Q: Which surface does this 63-residue minibinder cover? Its target is an ABC-type transport auxiliary lipoprotein component domain-containing protein from Campylobacterales.

Target: MQSILSKSTPLTLLLLSLLMTGCSTKSYYTLGDTSNIHADANYTQSIAVEKVDIPKYLKDTTLVKQITPYQVIMIKDAHWLTPMQKRLTNVLISYLQQSLNNPNVYLYPWESNIKTTQYKVSLKITKFIAYKKEVILESSYQITNLQSKKHQTKLFSTSIPTKENTESMMESMEKAYFQLANEIKKEIIKATP

Starting binder: DEDAGGEYTDEDWDLQDKLEREHKRRRRARGDDGPNTEEDDDRLRKEFLRQKRERLRRERRRQ

The predicted pose of the binder on its target:
């Protein structure tokens, strides 16, 4: 190295280190805005929703994706904005409220109207992850008539194409979850005499 | 009717989960591994509301 460049080298290293300290950015993601969900029924009976049972990897604050049938990795610097159990539970409640035109959808058992509640919804998500340019959602749900104590359990699976970026992954996860929520809505209506 | 109302905070969700875990532990200790009854759920709800009110009173005193 030439001696003339040695005097500018400390300034260049200082500027480079300042740039590196400002280059680390974490991104926070959410999904499930229900503001555009339109009512397609008028349903008057009270519904309670249990906290959605989610896989352990959705309880982590860092987003994940599947890269082989046997391997899931964390997506660097990508985080859930809010805990996903809470988010998915609240989205399901809001989806049912909007699509049924019915404000009487509550969190089970923590809200006061449980004695007058007609149906309880229990949702278990067993897979909800991006793999091979698709988001895959696998779940089972149970609709319990709280008056008769009869119930039925259904399986639901869907896959939605996604691009290889995190924002497209969020859009596809939202579409999958709205398909599931719509199926639950249809089964609640079908169960009602 | 005394509703909790509104969206629950993370502290509320954690308390709900804690109460459910304690309830299940007590039931397993006496050999009861079935689902909650409606009376169980009503007791859980009432205990949640009681502890939430106590927490909010404590938070106001710290102001």
């Amino acid at each position: 190295m030439q001696s003339i460049l040695s005097k500018s080298t400390p300034l260049t290293l200082l500027l480079l280190s300042l740039l590196m300290t400002g280059c680390s950015t974490k991104s926070y993601y959410t999904l499930g805005d229900t503001s555009n969900i339109h009512a397609d029924a008028n349903y008057t009976q009270s519904i309670a929703v249990e906290k959605v049972d989610i896989p352990k990897y959705l309880k982590d604050t860092t987003l994940v994706k599947q890269i082989t049938p046997y391997q899931v990795i964390m997506i660097k610097d990508a985080h859930w904005l809010t805990p996903m159990q809470k988010r998915l539970t609240n989205v399901l409640i809001s989806y049912l409220q909007q699509s049924l035109n019915n404000p009487n959808v509550y969190l089970y058992p923590w809200e006061s109207n449980i004695k007058t509640t007609q149906y309880k919804v229990s949702l278990k998500i067993t897979k909800f992850i991006a793999y091979k340019k698709e988001v895959i959602l696998e779940s089972s749900y149970q609709i319990t008539n709280l008056q008769s104590k009869k119930h039925q359990t259904k399986l639901f699976s869907t896959s939605i194409p996604t691009k290889e970026n995190t924002e497209s992954m969020m859009e596809s996860m939202e579409k999958a979850y709205f398909q599931l929520a719509n199926e639950i809505k249809k089964e609640i209506i079908k169960a009602t005499p | 009717d005394e509703d909790a109302g509104g969206e629950y905070t993370d502290e509320d969700w954690d308390l709900q989960d804690k109460l459910e875990r304690e309830h299940k532990r007590r039931r397993r200790a006496r050999g009861d591994d079935g689902p909650n009854t409606e009376e169980d759920d009503d007791r859980l709800r009432k205990e949640f509301l009681r502890q939430k009110r106590e927490r909010l009173r404590r938070e106001r005193r710290r102001q």

A: It covers the target's Leu107 and the loop from Tyr108 to Glu111, along with Lys51, Lys86 and Thr89. Both binder helices gather around target Trp110, while acidic side chains pair with the two lysines. The structures and binding effects here are all computed estimates, plausible but unmeasured. Each mutant is compared with the baseline, the best binder so far.

Q: Would the Tyr8Met mutant bind less well than the starting binder?

A: No, it is predicted to bind better, and becomes the baseline. In the binder's opening loop, tyrosine touches target Leu107 and Glu111 and makes backbone-mediated hydrogen bonds with Lys86 and Trp110. Methionine keeps only Glu111, but the binder shifts, bringing its Glu38 against target Ile114 and its Arg45 against Pro109. The gain may come from that repositioning.

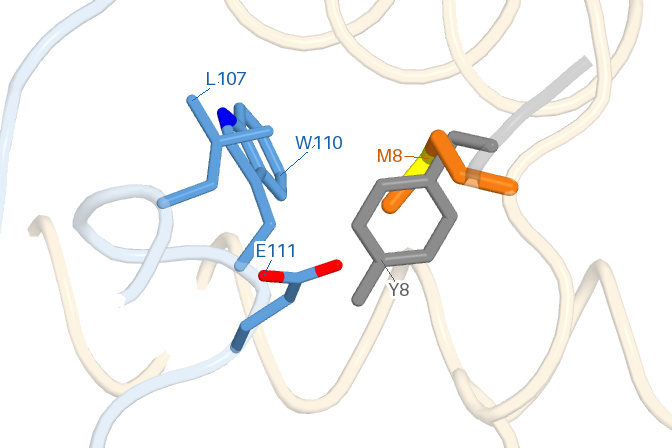
Tyr8Met, with the old side chain gray, the new one orange, and target Leu107, Trp110 and Glu111 blue. Only one of the repeated predictions is pictured each time, with dashes for its possible hydrogen bonds; a bond that most other predictions lack is treated as absent in the text.

Q: Met8Arg, Gln16Tyr, Glu38Gln and Arg45Leu: keep or toss?

A: Toss; predicted binding worsens. Arg8 finds no steady partner, Tyr16 loses the hydrogen bond to target Lys51, and Gln38 trades a salt bridge with target Lys149 for a hydrogen bond to Tyr108. Leu45 keeps arginine's packing partners. No one mutation can be singled out.

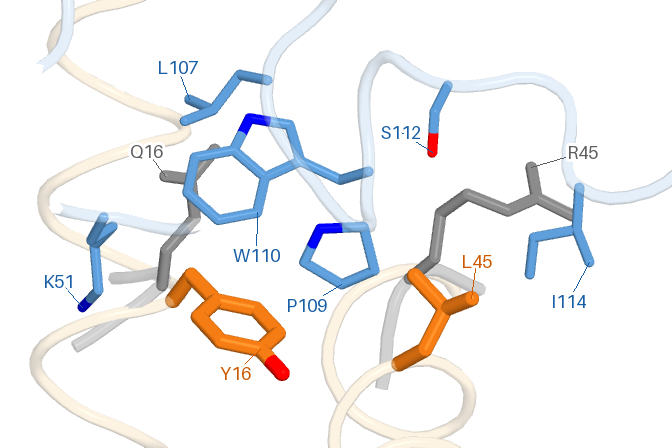
Gln16Tyr and Arg45Leu, with target Lys51, Pro109 and Trp110.

Q: Imagine the baseline with only Gln16Glu. How would its affinity compare?

A: Much lower, by prediction. This first-helix position stays against target Trp110 and turns its hydrogen bond with Lys51 into a salt bridge. However, the binder shifts, losing its Trp13 backbone hydrogen bond to Lys51 and its Glu38 contact with Ile114. A charge may be costly to bury here.

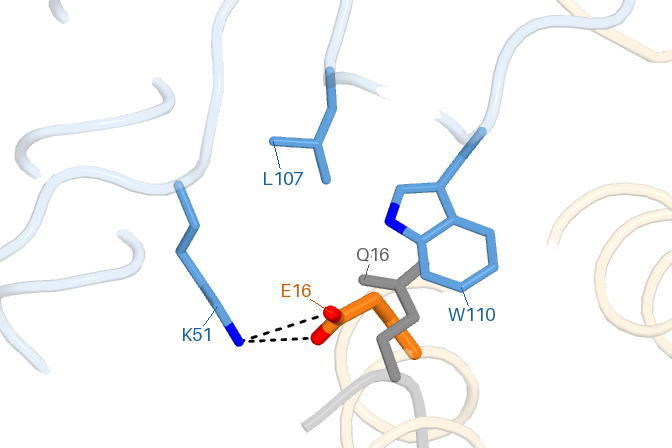
Gln16Glu, with target Lys51, Leu107 and Trp110.

Q: Is Asp41Gln with Arg45Gln harmful or helpful to the complex?

A: Very harmful, as modelled. On the second helix, Asp41 hydrogen-bonds to target Tyr108, and Arg45 lies against Pro109 and Trp110. The mutant cannot be placed reliably on the target, so what the glutamines do is unknown.

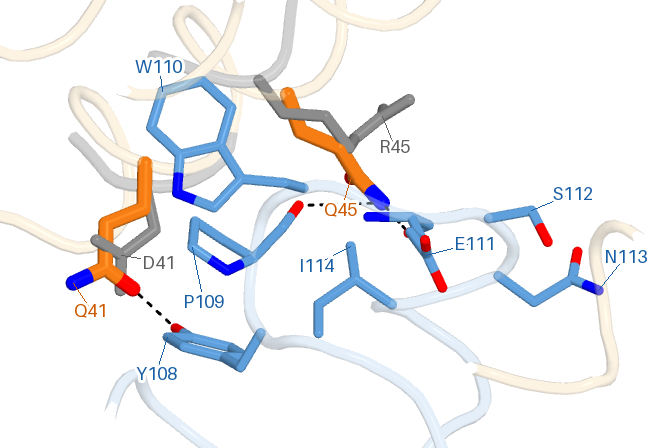
Asp41Gln and Arg45Gln, with target Tyr108, Pro109 and Trp110.

Q: Is the Phe48Tyr mutant a stronger binder?

A: No, it is expected to bind about as well, so the baseline stays. Either ring rests against target Trp110, and the added hydroxyl finds no partner on the target.

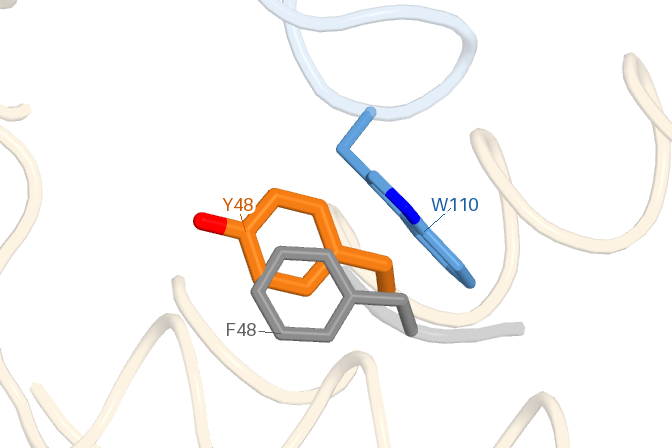
Phe48Tyr beside target Trp110.

Q: So if I introduce Gln16Met, Glu20Asp, Glu38Tyr and Phe48Tyr, does binding go down?

A: No, predicted binding goes up, and all four enter the baseline. Met16 gives up the hydrogen bond to target Lys51 but nestles among Lys51, Leu107 and Trp110, a good setting for a flexible nonpolar chain. Asp20 gains a salt bridge to Lys51. Tyr38 replaces its predecessor's salt bridge with broader packing across target Ile114, Leu146 and Lys149. Target Glu111 now hydrogen-bonds to binder Tyr48 and pairs with binder Lys52. The credit cannot be divided.

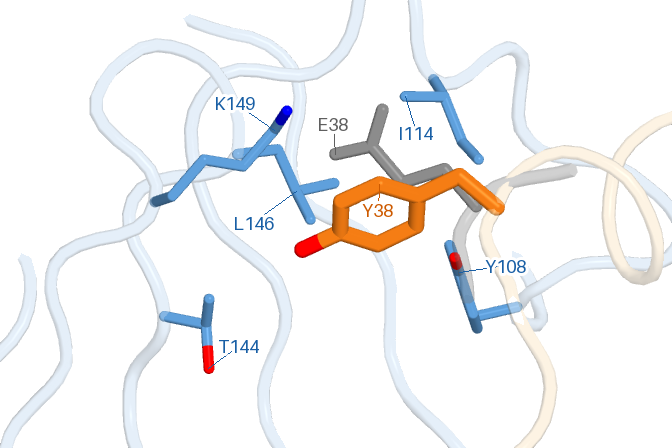
Glu38Tyr, with target Ile114, Leu146 and Lys149.

Q: Would a mutant with Met8Tyr, Tyr38Asp, Glu39Asp and Asp41Glu bind less well?

A: Yes, far less well in the prediction. Tyr8 adds hydrogen bonds, but the binder moves and its Asp20 loses target Lys51. Asp38 pairs with target Lys149 at the cost of the ring's packing, which may matter more. Glu41 keeps aspartate's partners, and position 39 has no steady contact either way.

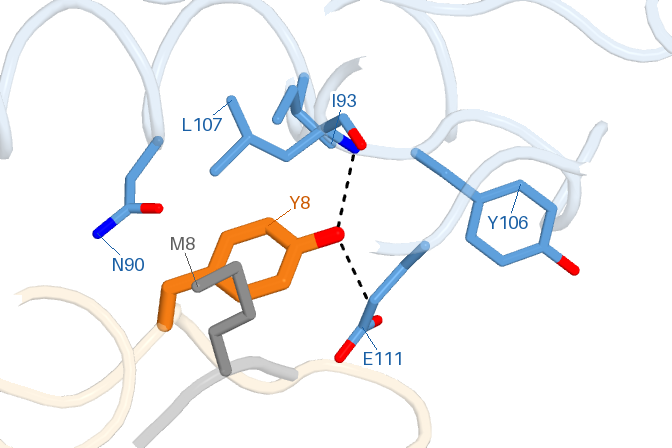
Met8Tyr, with target Asn90, Ile93, Leu107 and Glu111.

Q: Ala4Glu, Gly5Asp, Met8Tyr and Tyr48Phe: keep or toss?

A: Toss; computed binding worsens sharply. Positions 4 and 5 hardly reach the target before or after. Tyr8 gains a hydrogen bond to target Glu111 while Phe48 loses one, and the binder shifts, parting its Met16 from target Lys51.

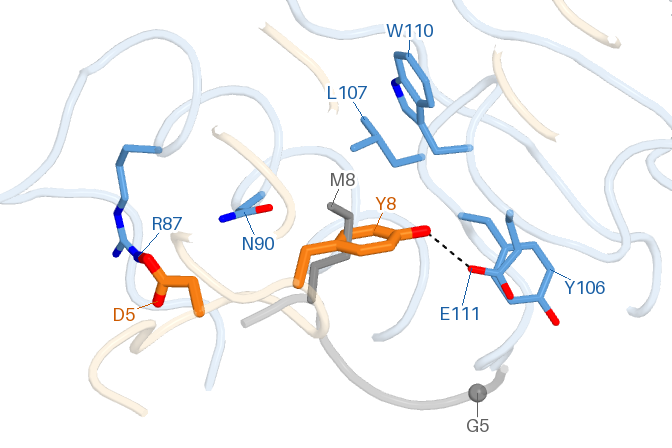
Met8Tyr and Gly5Asp, with target Tyr106, Leu107 and Glu111.

Q: Suppose only Glu7Gln and Asp17Glu are added. How would affinity compare?

A: Predicted affinity is higher, and both are carried forward. Position 7 goes from no steady contact to grazing target Gln97, and Glu17 keeps the salt bridge with target Lys51. The longer acid might reach more comfortably, but the contacts do not explain the gain.

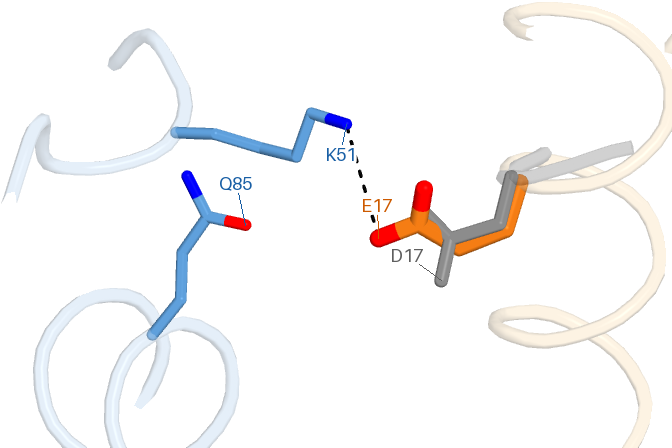
Asp17Glu, with target Lys51 and Gln85.

Q: Are Met16Ile, Tyr38Val, Arg45Tyr and Lys52Arg together harmful or helpful?

A: Harmful, by prediction. Ile16 loses target Lys51, Val38 holds only Ile114, Tyr45 leaves Trp110 for the next stretch of the target loop, and Arg52 drops the salt bridge to Glu111. The shorter, branched side chains at 16 and 38 may lack reach.

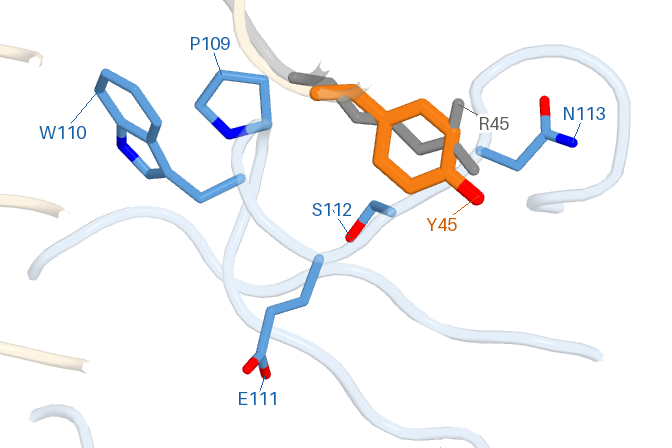
Arg45Tyr, with target Trp110, Glu111, Ser112 and Asn113.

Q: Is the mutant with Asp1Asn, Gln7Phe, Met8Leu and Glu17Gln a stronger binder?

A: No, it is modelled as much weaker. Asn1 and Phe7 make no lasting contact, and Leu8 keeps methionine's partners. Neutral Gln17 loses the salt bridge with target Lys51, and binder Met16 and Asp20 let go of that lysine too, a plausible source of the damage.

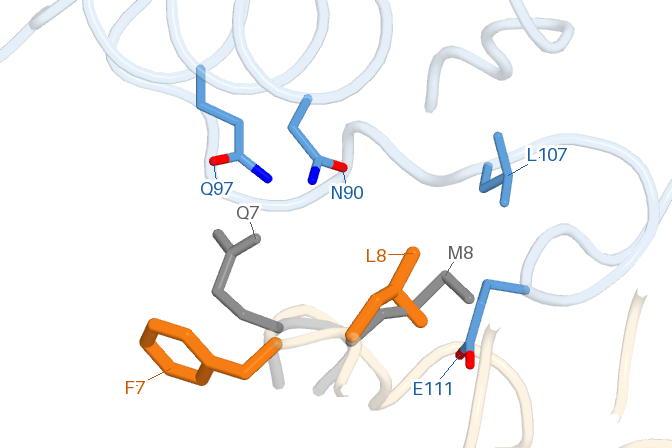
Met8Leu and Gln7Phe, with target Gln97, Leu107 and Glu111.

Q: If I introduce Met8Val, Trp13Tyr, Leu49His and Lys52Ile, does binding go down?

A: Yes, predicted binding drops steeply. In the baseline, Trp13 spans target Lys51, Lys86, Thr89 and Leu107, while binder Met8 and Lys52 meet Glu111 and binder Leu49 only brushes Trp110. No dependable arrangement emerges for the mutant, so its contacts cannot be read.

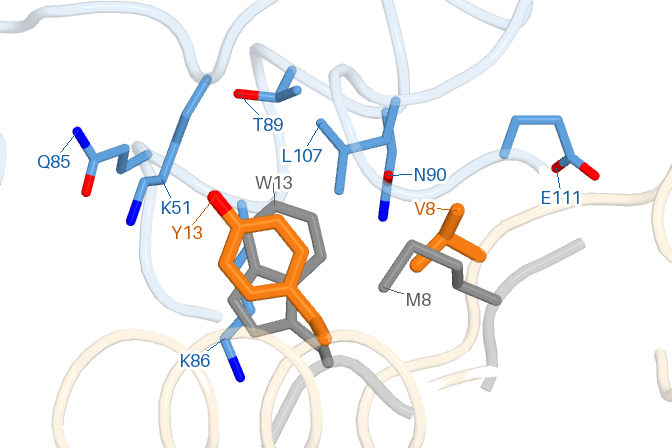
Trp13Tyr and Met8Val, with target Lys51, Lys86, Leu107 and Glu111.

Q: Would a mutant with Met8Tyr, Trp13Phe, Asp20Gln and Asp41Leu bind less well?

A: Yes, it is expected to bind far less well. Tyr8 again adds hydrogen bonds as the binder shifts. But the smaller Phe13 misses target Thr89, Gln20 loses the Lys51 salt bridge, and Leu41 has no side-chain oxygen for a hydrogen bond with Tyr108. Any of these could contribute.

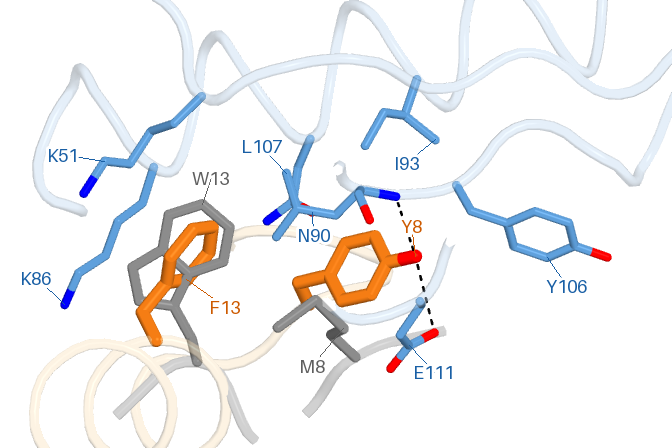
Met8Tyr and Trp13Phe, with target Lys51, Lys86, Asn90 and Leu107.

Q: Ala4Arg with Trp13Asn: keep or toss?

A: Toss; modelled binding is much worse. Arg4 loses alanine's contact with target Glu111, and Asn13 retains only Lys86. Binder Met16, Glu17 and Asp20 all lose target Lys51, suggesting that the broad tryptophan ring helps hold that lysine in place.

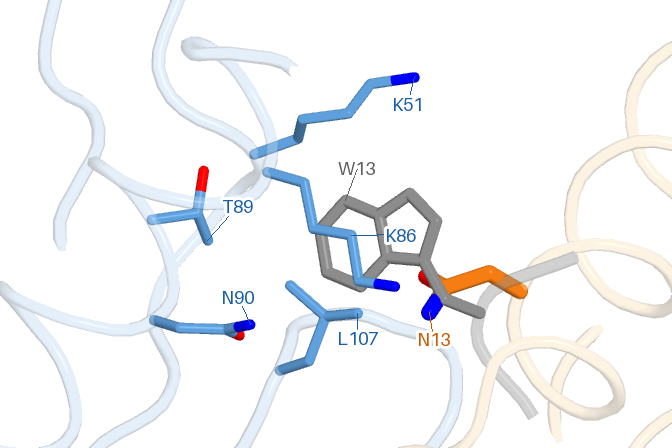
Trp13Asn, with target Lys51, Lys86, Thr89 and Leu107.

Q: Imagine changing only Arg45Val. How would affinity compare?

A: Computed affinity is far lower. Arginine stretches along target Trp110 and Asn113, whereas valine reaches only Pro109. Binder Met16 also loses Leu107, and binder Tyr38 loses Leu146 and Lys149, so the long side chain may help seat both helices.

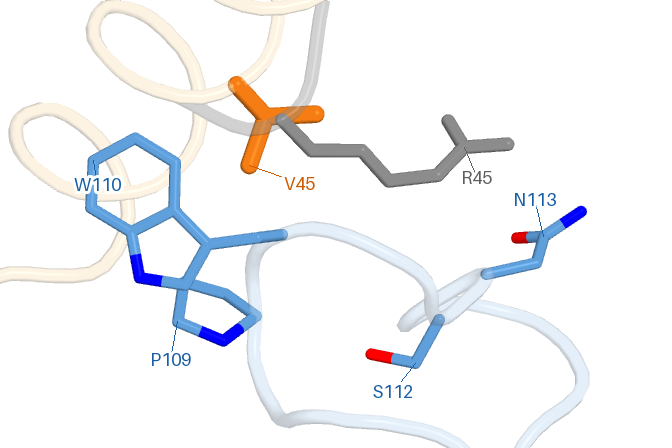
Arg45Val, with target Pro109, Trp110 and Asn113.

Q: Is Met16Tyr harmful or helpful?

A: It is predicted to be very harmful. Methionine fits among target Lys51, Leu107 and Trp110, but with tyrosine the binder finds no convincing placement. A rigid ring may be too bulky for this arrangement.

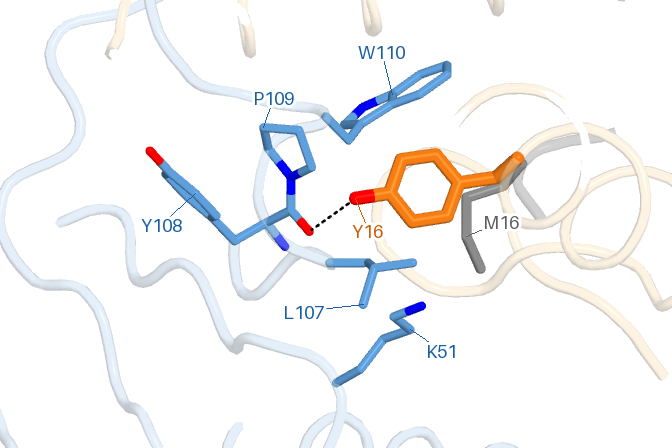
Met16Tyr, with target Lys51, Leu107 and Trp110.

Q: Is the Met8His mutant a stronger binder?

A: No, it is a far weaker one by prediction. Histidine keeps target Leu107 and Glu111 and adds a hydrogen bond to the latter, yet the binder shifts and its Met16 and Glu17 lose target Lys51. Position 8 seems to influence how the first helix sits.

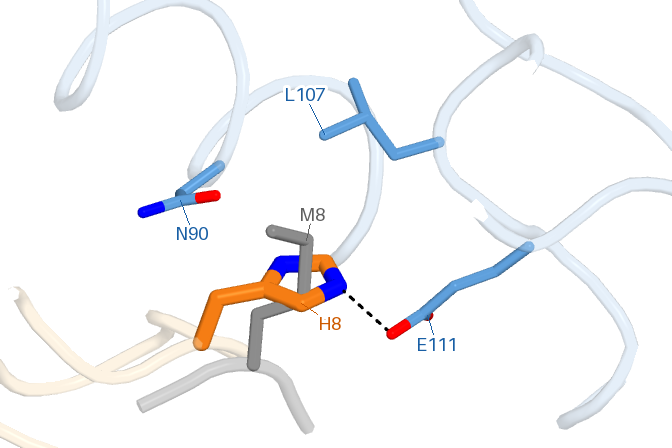
Met8His, with target Asn90, Leu107 and Glu111.

Q: So if I introduce Leu19Ile, does binding go down?

A: No, predicted binding holds steady, and the baseline keeps leucine. Both similarly sized nonpolar side chains lean on target Trp110.

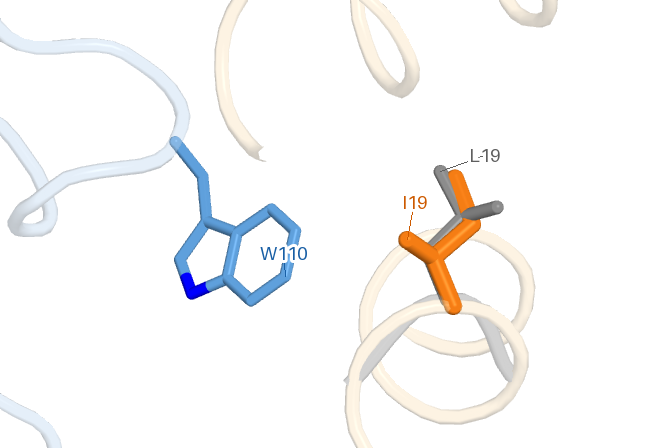
Leu19Ile beside target Trp110.

Q: Which design comes out best?

A: The one carrying Glu7Gln, Tyr8Met, Gln16Met, Asp17Glu, Glu20Asp, Glu38Tyr and Phe48Tyr. It is predicted to bind far better than the start, with a confidently modelled interface.

Its sequence: DEDAGGQMTDEDWDLMEKLDREHKRRRRARGDDGPNTYEDDDRLRKEYLRQKRERLRRERRRQ

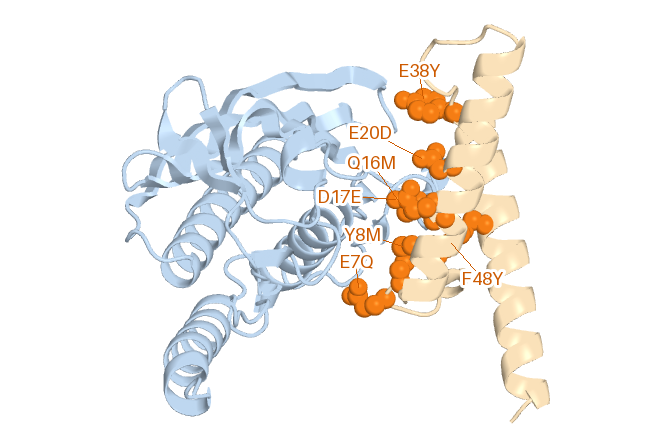
The final complex, with the target pale blue, the binder pale orange and the side chains that differ from the start as orange spheres.

Q: What does this target want from a binder?

A: The predictions favor surrounding two target residues, Lys51 and Trp110. For Lys51, the binder supplies a broad tryptophan at 13, a flexible methionine at 16, and acids at 17 and 20. For Trp110, it supplies leucine or isoleucine at 19, leucine at 44, a long arginine at 45 and an aromatic ring at 48.

Around these, they favor binder Met8 beside target Leu107, Asp41 bonded to target Tyr108, Tyr38 across target Ile114 and Leu146, and binder Tyr48 and Lys52 meeting target Glu111. Single mutations support the choices at 8, 16 and 45 most directly; most others rest on combined changes, and Leu44 on contacts alone.

The predictions discourage shrinking binder positions 13, 38 or 45, neutralizing the acids facing Lys51, placing glutamate or tyrosine at 16, and placing tyrosine or histidine at 8. An added hydrogen bond or salt bridge appears to be a poor trade when the binder loses its other contacts along the way.